Mutating an antibody against a RelE/StbE family toxin

The target, an addiction module RelE/StbE family toxin from Paraburkholderia: MKVEWSPLALADREAIFDFSETRSPRVAIVRDEYISATVRRLRLFPEIGRHGRVAGTRELVVRGAPFIVAYRLEDQTITVLRVLHCSRRWPGAID

The starting binder, an antibody Fv: VH: QITLKESGPTLVKPTQTLTLTCTFSGFSLSTDGVAISWIRQPPGKALEWLALIYGSGFKNNNPSLKSRLTVTKDTSKNQVVLTMTNMDPVDTATYYCARRYFIPAFDYWGQGTLVTVSS VL: DIQMTQSPSSLSTSVGDRVTITCRASQGIAIFVAWYQQKPGKAPKLLIYEADILQSGVASRFSGSGSGTDFTFTISSLQPEDVATYFCQQGLESPLTFGQGTKLEIK

Predicted starting complex, target first:
Amino acid sequence: MKVEWSPLALADREAIFDFSETRSPRVAIVRDEYISATVRRLRLFPEIGRHGRVAGTRELVVRGAPFIVAYRLEDQTITVLRVLHCSRRWPGAID
Amino acid sequence: QITLKESGPTLVKPTQTLTLTCTFSGFSLSTDGVAISWIRQPPGKALEWLALIYGSGFKNNNPSLKSRLTVTKDTSKNQVVLTMTNMDPVDTATYYCARRYFIPAFDYWGQGTLVTVSS
Amino acid sequence: DIQMTQSPSSLSTSVGDRVTITCRASQGIAIFVAWYQQKPGKAPKLLIYEADILQSGVASRFSGSGSGTDFTFTISSLQPEDVATYFCQQGLESPLTFGQGTKLEIK
Repeated sequence: MKVEWSPLALADREAIFDFSETRSPRVAIVRDEYISATVRRLRLFPEIGRHGRVAGTRELVVRGAPFIVAYRLEDQTITVLRVLHCSRRWPGAID
Repeated sequence: QITLKESGPTLVKPTQTLTLTCTFSGFSLSTDGVAISWIRQPPGKALEWLALIYGSGFKNNNPSLKSRLTVTKDTSKNQVVLTMTNMDPVDTATYYCARRYFIPAFDYWGQGTLVTVSS
Repeated sequence: DIQMTQSPSSLSTSVGDRVTITCRASQGIAIFVAWYQQKPGKAPKLLIYEADILQSGVASRFSGSGSGTDFTFTISSLQPEDVATYFCQQGLESPLTFGQGTKLEIK
């Protein structure tokens, strides 16, 4: 199972890190580790995320941090589409 | 009400192929997020994960054993089948099937079946 | 592969005592550890998942904590029915791996 990160998802991850770092460098590192680990787990458990708001996507809560990973599962590839804060309004387009 | 049960031979000769069936009730593989896993435990030793299969047919095998393992499903019969080739005495273990449902852990287990591999 | 190392390998203590079992992962696994109880001749029973979430129907005296590489399982007040082997499991990546177990007995 291969994991790929969309440009939007990478930008989300970077923005989360930058925001967290201004408050606590330690928190920024820990939260990014939780995001990364959550995504790595999809190689073994690709269907662990519930079906998402957008057809053809799945959503997985990042346990230990206030984020949701939106992803798509096709053949043997997982594409991470977005990493969004749980309390924020869901964007109209994911791709 | 959720149950799983392993069935199959309890004695196998070296080089033979083992076939075990997991029959479950109280849930369906067609339910989103459900998967069945095979896990074994040699006498007095740690558990070893063997394989995982979803209702979709997506599966993942332990890399150290993947050339010897085949996992298949029959959703209409509520069954998952493990096939393990070229059995050896070191494969003697209790074999469990277990369910997972969206969490990264196995919430329901069968009672297990002891498979002895000897001449 | 991610190795899970438990400590101690066995423990003998008294009813009512606090029991602590540790599990160390060979690399960071965030919070993706589960704890199981296994009694002789029985299948494992899930107690805790995602480091600190208590499985439904499990007594509140069981708890877990930790993140990264170091995880702790606690029984706040040992009961006679808690005699069993306890083991951790990492759920981060393939192959899924288990600790070797901690055998818990009562003096």

The site centers on the target's hydrophobic Leu44, Phe45, Pro46 and Ile48, where a helix gives way to a loop. Around them lie Tyr34, Glu47 and several arginines, including Arg40, Arg41, Arg58 and Arg63. Binder residues are marked heavy or light and numbered sequentially along each chain. All structures and outcomes here are computed, and none comes from an assay. Each round mutates the working design, the best so far.

Is it true that heavy Asp32 to Asn with light Ile31 to Thr is predicted to bind more poorly than the start? Yes, it is. Heavy Asp32 forms a salt bridge with target Arg58, and light Ile31 rests against target Tyr34 and Arg63. The variant has no reliable pose, but losing either the charge or the hydrophobic surface could be responsible.

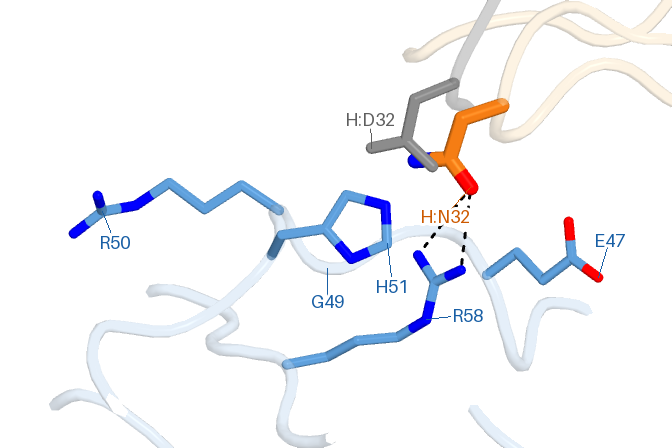
Heavy Asp32 to Asn near target His51 and Arg58, with the old side chain gray, the new one orange and target residues blue. Only one of the repeated predictions is pictured each time, with dashes for its possible hydrogen bonds; the text follows the consensus of the predictions, so the two can differ.

Say we change light Ala30 to Glu: gain, loss, or no real change in predicted binding? A large loss. The alanine sits against target Tyr34. The new contacts are uncertain, but a long, charged side chain probably fits badly where a methyl group meets an aromatic ring.

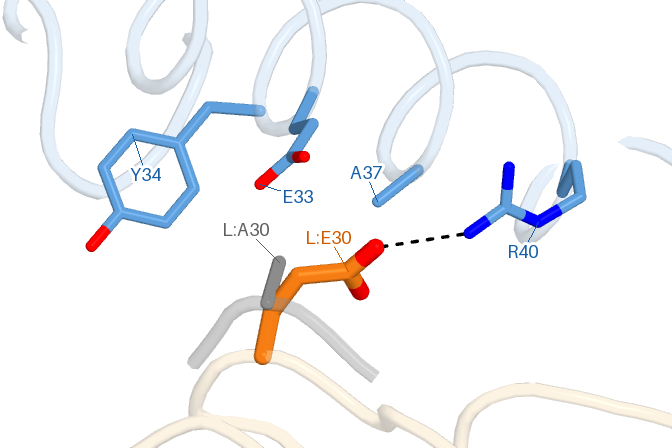
Light Ala30 to Glu, with target Glu33, Tyr34 and Ala37.

Compared with the working design, do heavy Phe102 to Leu, light Phe32 to Trp and light Glu50 to Tyr improve binding? No, predicted binding declines. Beforehand, heavy Phe102 contacts target Ile48 and Arg50, light Phe32 lies on the target helix, and light Glu50 pairs with target Arg63. Packing and charge change together, and no dependable structure emerges to suggest which matters.

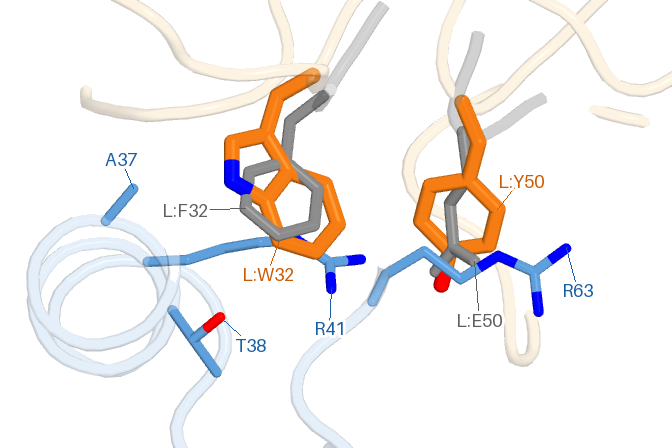
Light Phe32 to Trp and Glu50 to Tyr, with target Ala37, Arg41 and Arg63.

A quick check on light Leu92 to Gln with light Glu93 to Ser: gain, loss, or wash? A predicted loss. The leucine covers target Ala37, Arg40 and Arg41, while the glutamate pairs with Arg40. Neutral polar replacements plausibly weaken both packing and attraction, though their placement is unresolved.

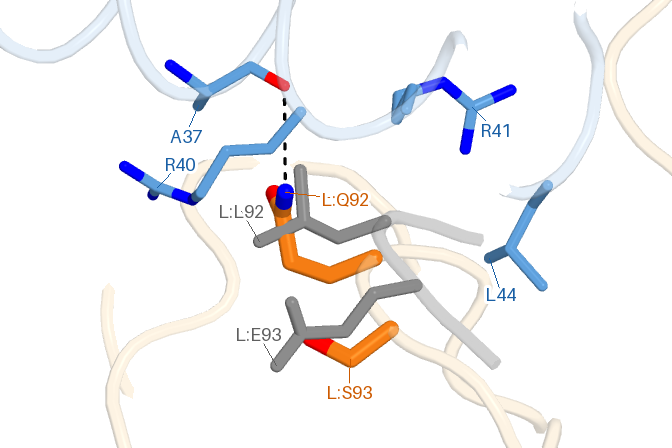
Light Leu92 to Gln and Glu93 to Ser, with target Ala37, Arg40 and Arg41.

Do light Glu50 to Thr and light Leu96 to Phe strengthen the binder's hold? No, modelled binding gets weaker. Threonine cannot keep the salt bridge to target Arg63, and phenylalanine may crowd the spot where leucine meets target Leu44 and Phe45. Without a trustworthy pose, both explanations are tentative.

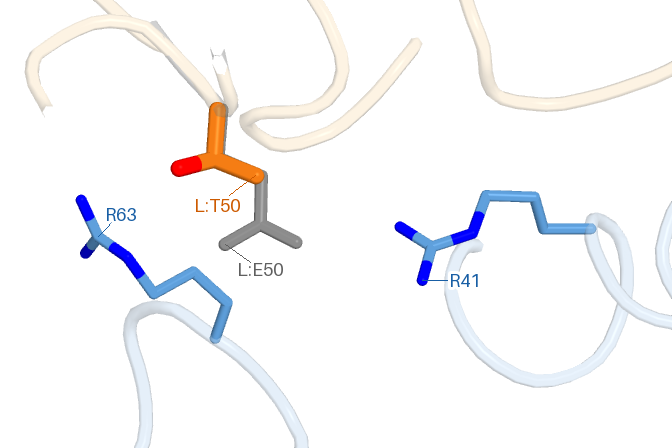
Light Glu50 to Thr, laid onto the earlier pose, with target Arg41 and Arg63.

What is the predicted effect of heavy Tyr54 to Trp with heavy Tyr101 to Arg? Negative. Heavy Tyr54 lies across target Phe45, Pro46 and Glu47, whereas heavy Tyr101 makes no lasting contact. The new arrangement is unclear: the larger ring may fit poorly, or the added positive charge may be unwelcome near an arginine-rich site.

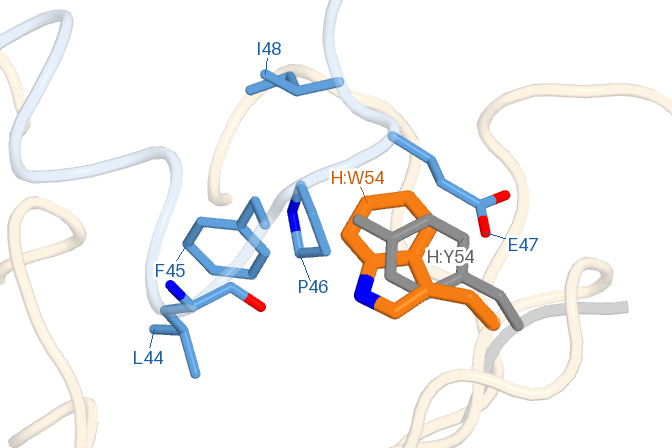
Heavy Tyr54 to Trp, laid onto the earlier pose, with target Phe45, Pro46 and Glu47.

A colleague expects light Ile31 to Asp, Phe32 to Trp and Glu93 to Trp to weaken binding. Does the prediction agree? Yes, it does. The variant cannot be placed reliably, but it gives up a hydrophobic contact with target Tyr34 and the salt bridge to target Arg40. Tryptophan at light 32 has now featured in two losses, though never alone.

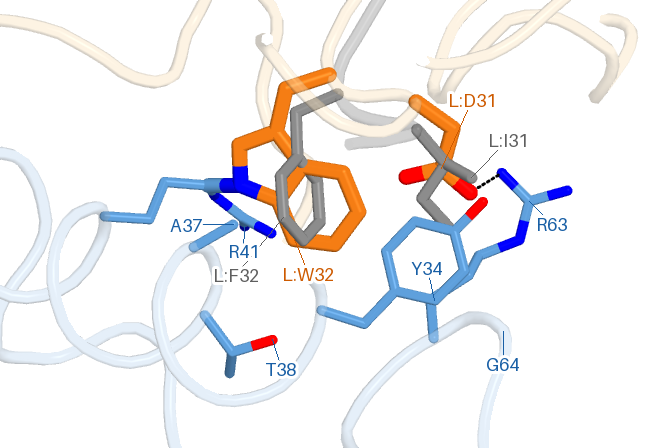
Light Phe32 to Trp and Ile31 to Asp, with target Tyr34, Arg41 and Arg63.

Say we introduce light Ala30 to Trp and light Glu50 to Tyr: gain, loss, or no real change? A large predicted loss, with no settled pose. The acid facing target Arg63 disappears, and a bulky ring replaces the methyl beside target Tyr34. Both enlargements of light Ala30 accompany large losses, which suggests there is little room. The start remains the working design.

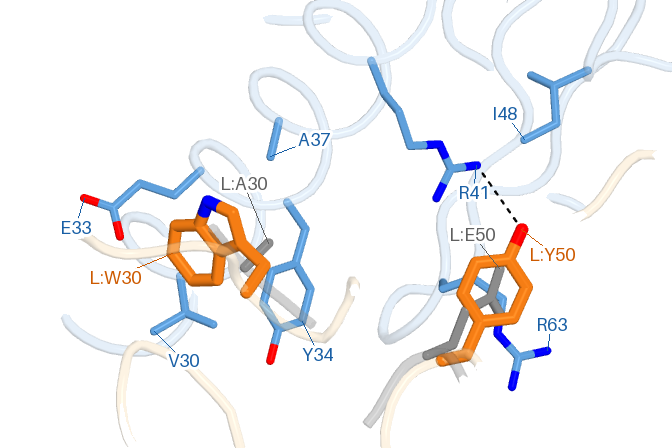
Light Ala30 to Trp and Glu50 to Tyr, with target Tyr34, Arg41 and Arg63.

Against the working design, do heavy Asn60 to Ala, heavy Pro104 to Ala and light Ile31 to Leu improve binding? Yes, predicted binding improves, and all three carry forward. The asparagine contacted target Leu44 and the proline target Arg41, but the alanines only graze them. Heavy Leu52 and light Ser94 now reach target Leu44, while light Leu31 retains contact with target Arg63. Smaller side chains may let their neighbors settle closer, although no single mutation can take the credit.

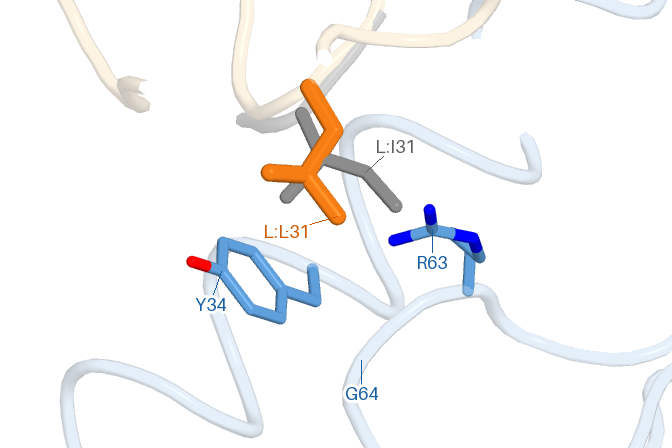
Light Ile31 to Leu, with target Tyr34, Arg63 and Gly64.

A quick check on light Phe32 to Ser with light Gly91 to Phe: gain, loss, or wash? A predicted gain, and both join the working design. Serine trades packing against target Ala37 and Arg41 for a hydrogen bond to Arg41. The new phenylalanine presses on target Phe45, which glycine hardly reached. Moving an aromatic ring toward the hydrophobic center may outweigh the contacts lost, including the salt bridge from light Glu50 to target Arg63.

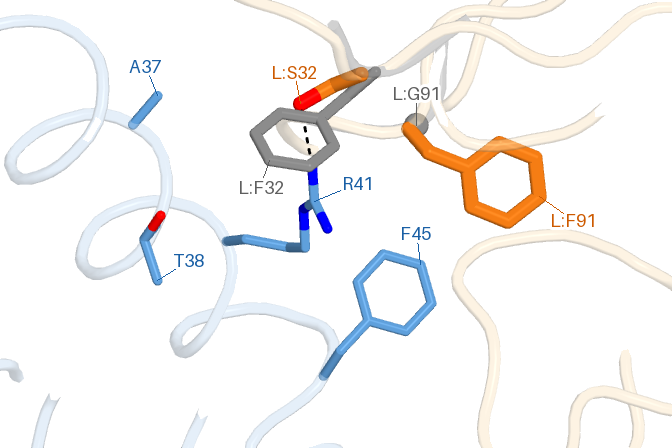
Light Phe32 to Ser and Gly91 to Phe, with target Arg41 and Phe45.

Do heavy Asp32 to Pro, heavy Phe58 to Tyr and light Leu96 to Ile tighten the hold? No, computed binding weakens. The binder adopts a different pose: heavy 32 leaves target His51 and Arg58 for Glu14, Phe17 and Asp18, and heavy 58 leaves target Met1, Leu44 and Pro46 for Pro25 and Ile29. Light 96 loses steady contact. The shift suggests that these mutations together undermine the original fit.

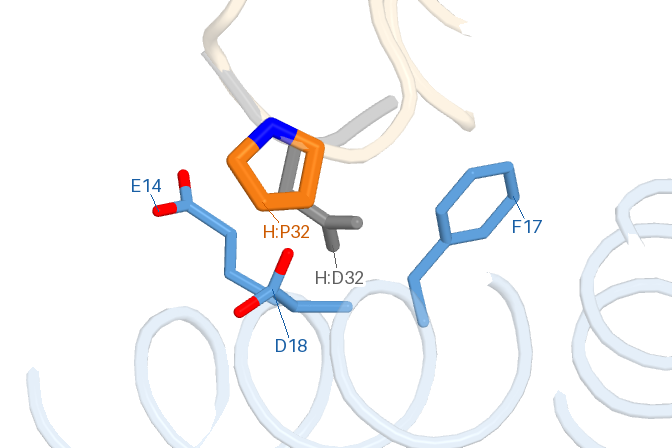
Heavy Asp32 to Pro, with the old binder laid onto the new pose beside target Glu14, Phe17 and Asp18.

What is the effect of heavy Tyr54 to Arg on predicted binding? Strongly negative. The tyrosine lies against target Pro46 and Glu47 and hydrogen bonds to the backbone of target Leu44. Arginine could in principle pair with Glu47, yet no convincing pose results. Taken with the tryptophan variant, this suggests that tyrosine's particular shape and hydroxyl suit the loop.

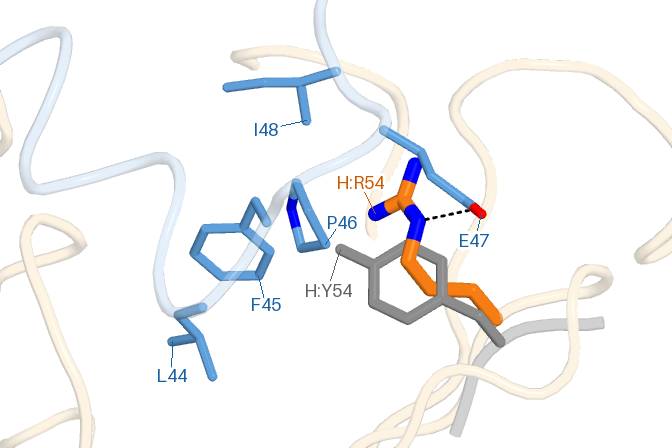
Heavy Tyr54 to Arg, with target Leu44, Pro46 and Glu47.

Is it true, as a colleague thinks, that heavy Arg100 to Ala binds more poorly than the working design? No, it is predicted to bind far more strongly, and the mutation is kept. The arginine touched target Phe45 and Ile48, whereas alanine makes no steady contact. Instead, heavy Leu52 gains target Phe45, and heavy Phe102 gains target Ile48 and Gly49. Some contacts go, including light Ser32's hydrogen bond to target Arg41. Removing a bulky, charged group from a hydrophobic patch probably lets better-suited neighbors close in.

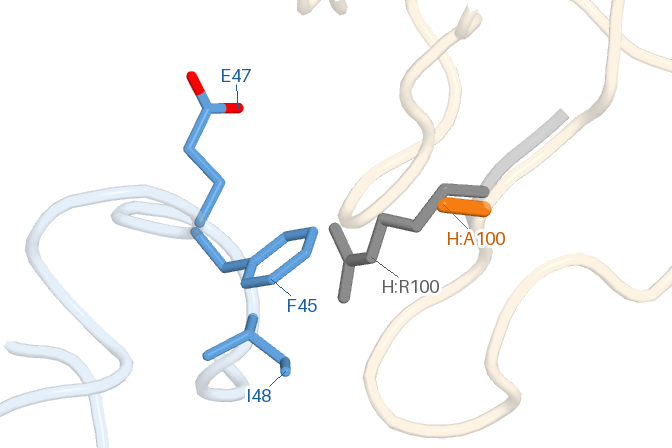
Heavy Arg100 to Ala, with target Phe45, Glu47 and Ile48.

Say we change light Glu93 to Asp: gain, loss, or no real change? No real change is predicted, so glutamate stays. Aspartate preserves the salt bridge to target Arg40 and adds one to target Arg43. The extra contacts bring no clear benefit, suggesting that charge matters more here than length.

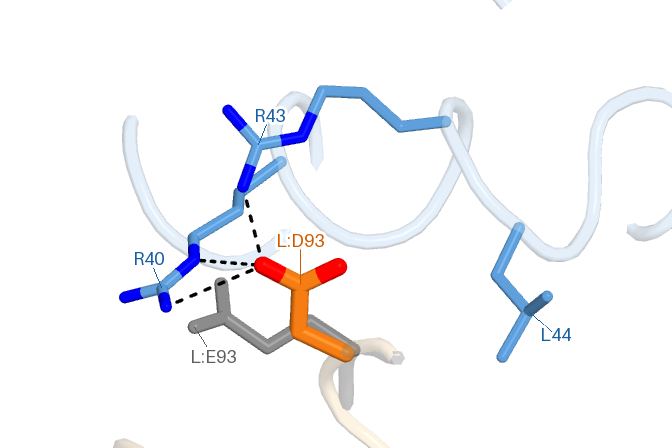
Light Glu93 to Asp, with target Arg40 and Arg43.

Compared with the working design, do heavy Ser56 to Tyr and light Leu92 to Tyr improve binding? No, predicted binding is on a par, and neither is kept. Heavy Tyr56 exchanges a hydrogen bond to target Glu47 for packing against Pro46, Glu47 and Leu73. Light Tyr92 keeps target Ala37, leaves Arg41 and hydrogen bonds to Arg40. Backbone hydrogen bonds are both gained and lost elsewhere, so the changes may cancel.

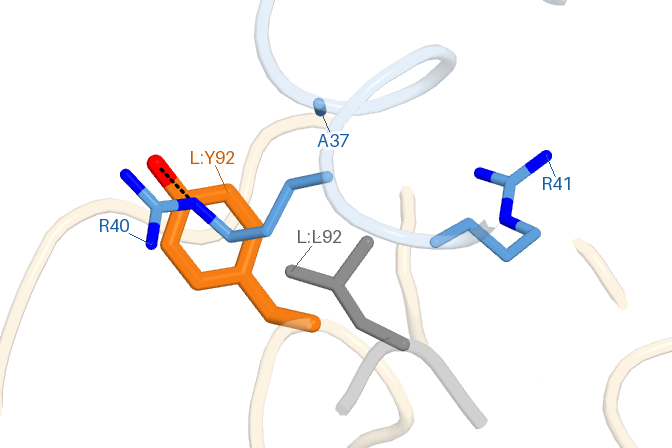
Light Leu92 to Tyr, with target Ala37, Arg40 and Arg41.

The best design overall combines heavy Asn60, Arg100 and Pro104 each to Ala with light Ile31 to Leu, Phe32 to Ser and Gly91 to Phe. It is predicted to bind far better than the start, and its interface is modelled with confidence.

Its sequence: VH: QITLKESGPTLVKPTQTLTLTCTFSGFSLSTDGVAISWIRQPPGKALEWLALIYGSGFKANNPSLKSRLTVTKDTSKNQVVLTMTNMDPVDTATYYCARAYFIAAFDYWGQGTLVTVSS VL: DIQMTQSPSSLSTSVGDRVTITCRASQGIALSVAWYQQKPGKAPKLLIYEADILQSGVASRFSGSGSGTDFTFTISSLQPEDVATYFCQQFLESPLTFGQGTKLEIK

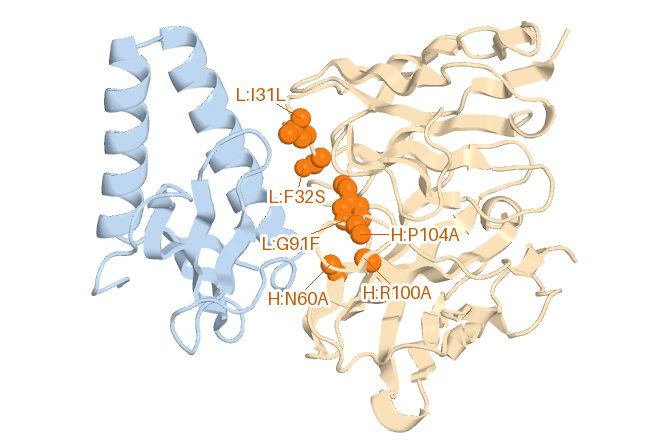
The final complex, with the target pale blue, the binder pale orange and side chains that differ from the start as orange spheres.

The predictions favor hydrophobic cover over the target's Leu44 to Ile48 stretch, supplied by heavy Trp49, Leu52, Tyr54, Phe58, Phe102 and Ile103 and by light Phe91 and Leu96. Around it they favor acids facing arginines: heavy Asp32 for target Arg58, light Glu50 and Asp52 for target Arg41 and Arg63, and either acid at light 93 for target Arg40.

Single mutations give the clearest preferences: alanine at heavy 100, tyrosine at heavy 54 and alanine at light 30. Small residues at heavy 60, heavy 104 and light 32, leucine at light 31 and the ring at light 91 have support only in combination. The predictions argue against arginine at heavy 54 or 100, against enlarging light 30 beside target Tyr34 and, less firmly, against removing the acids around the rim.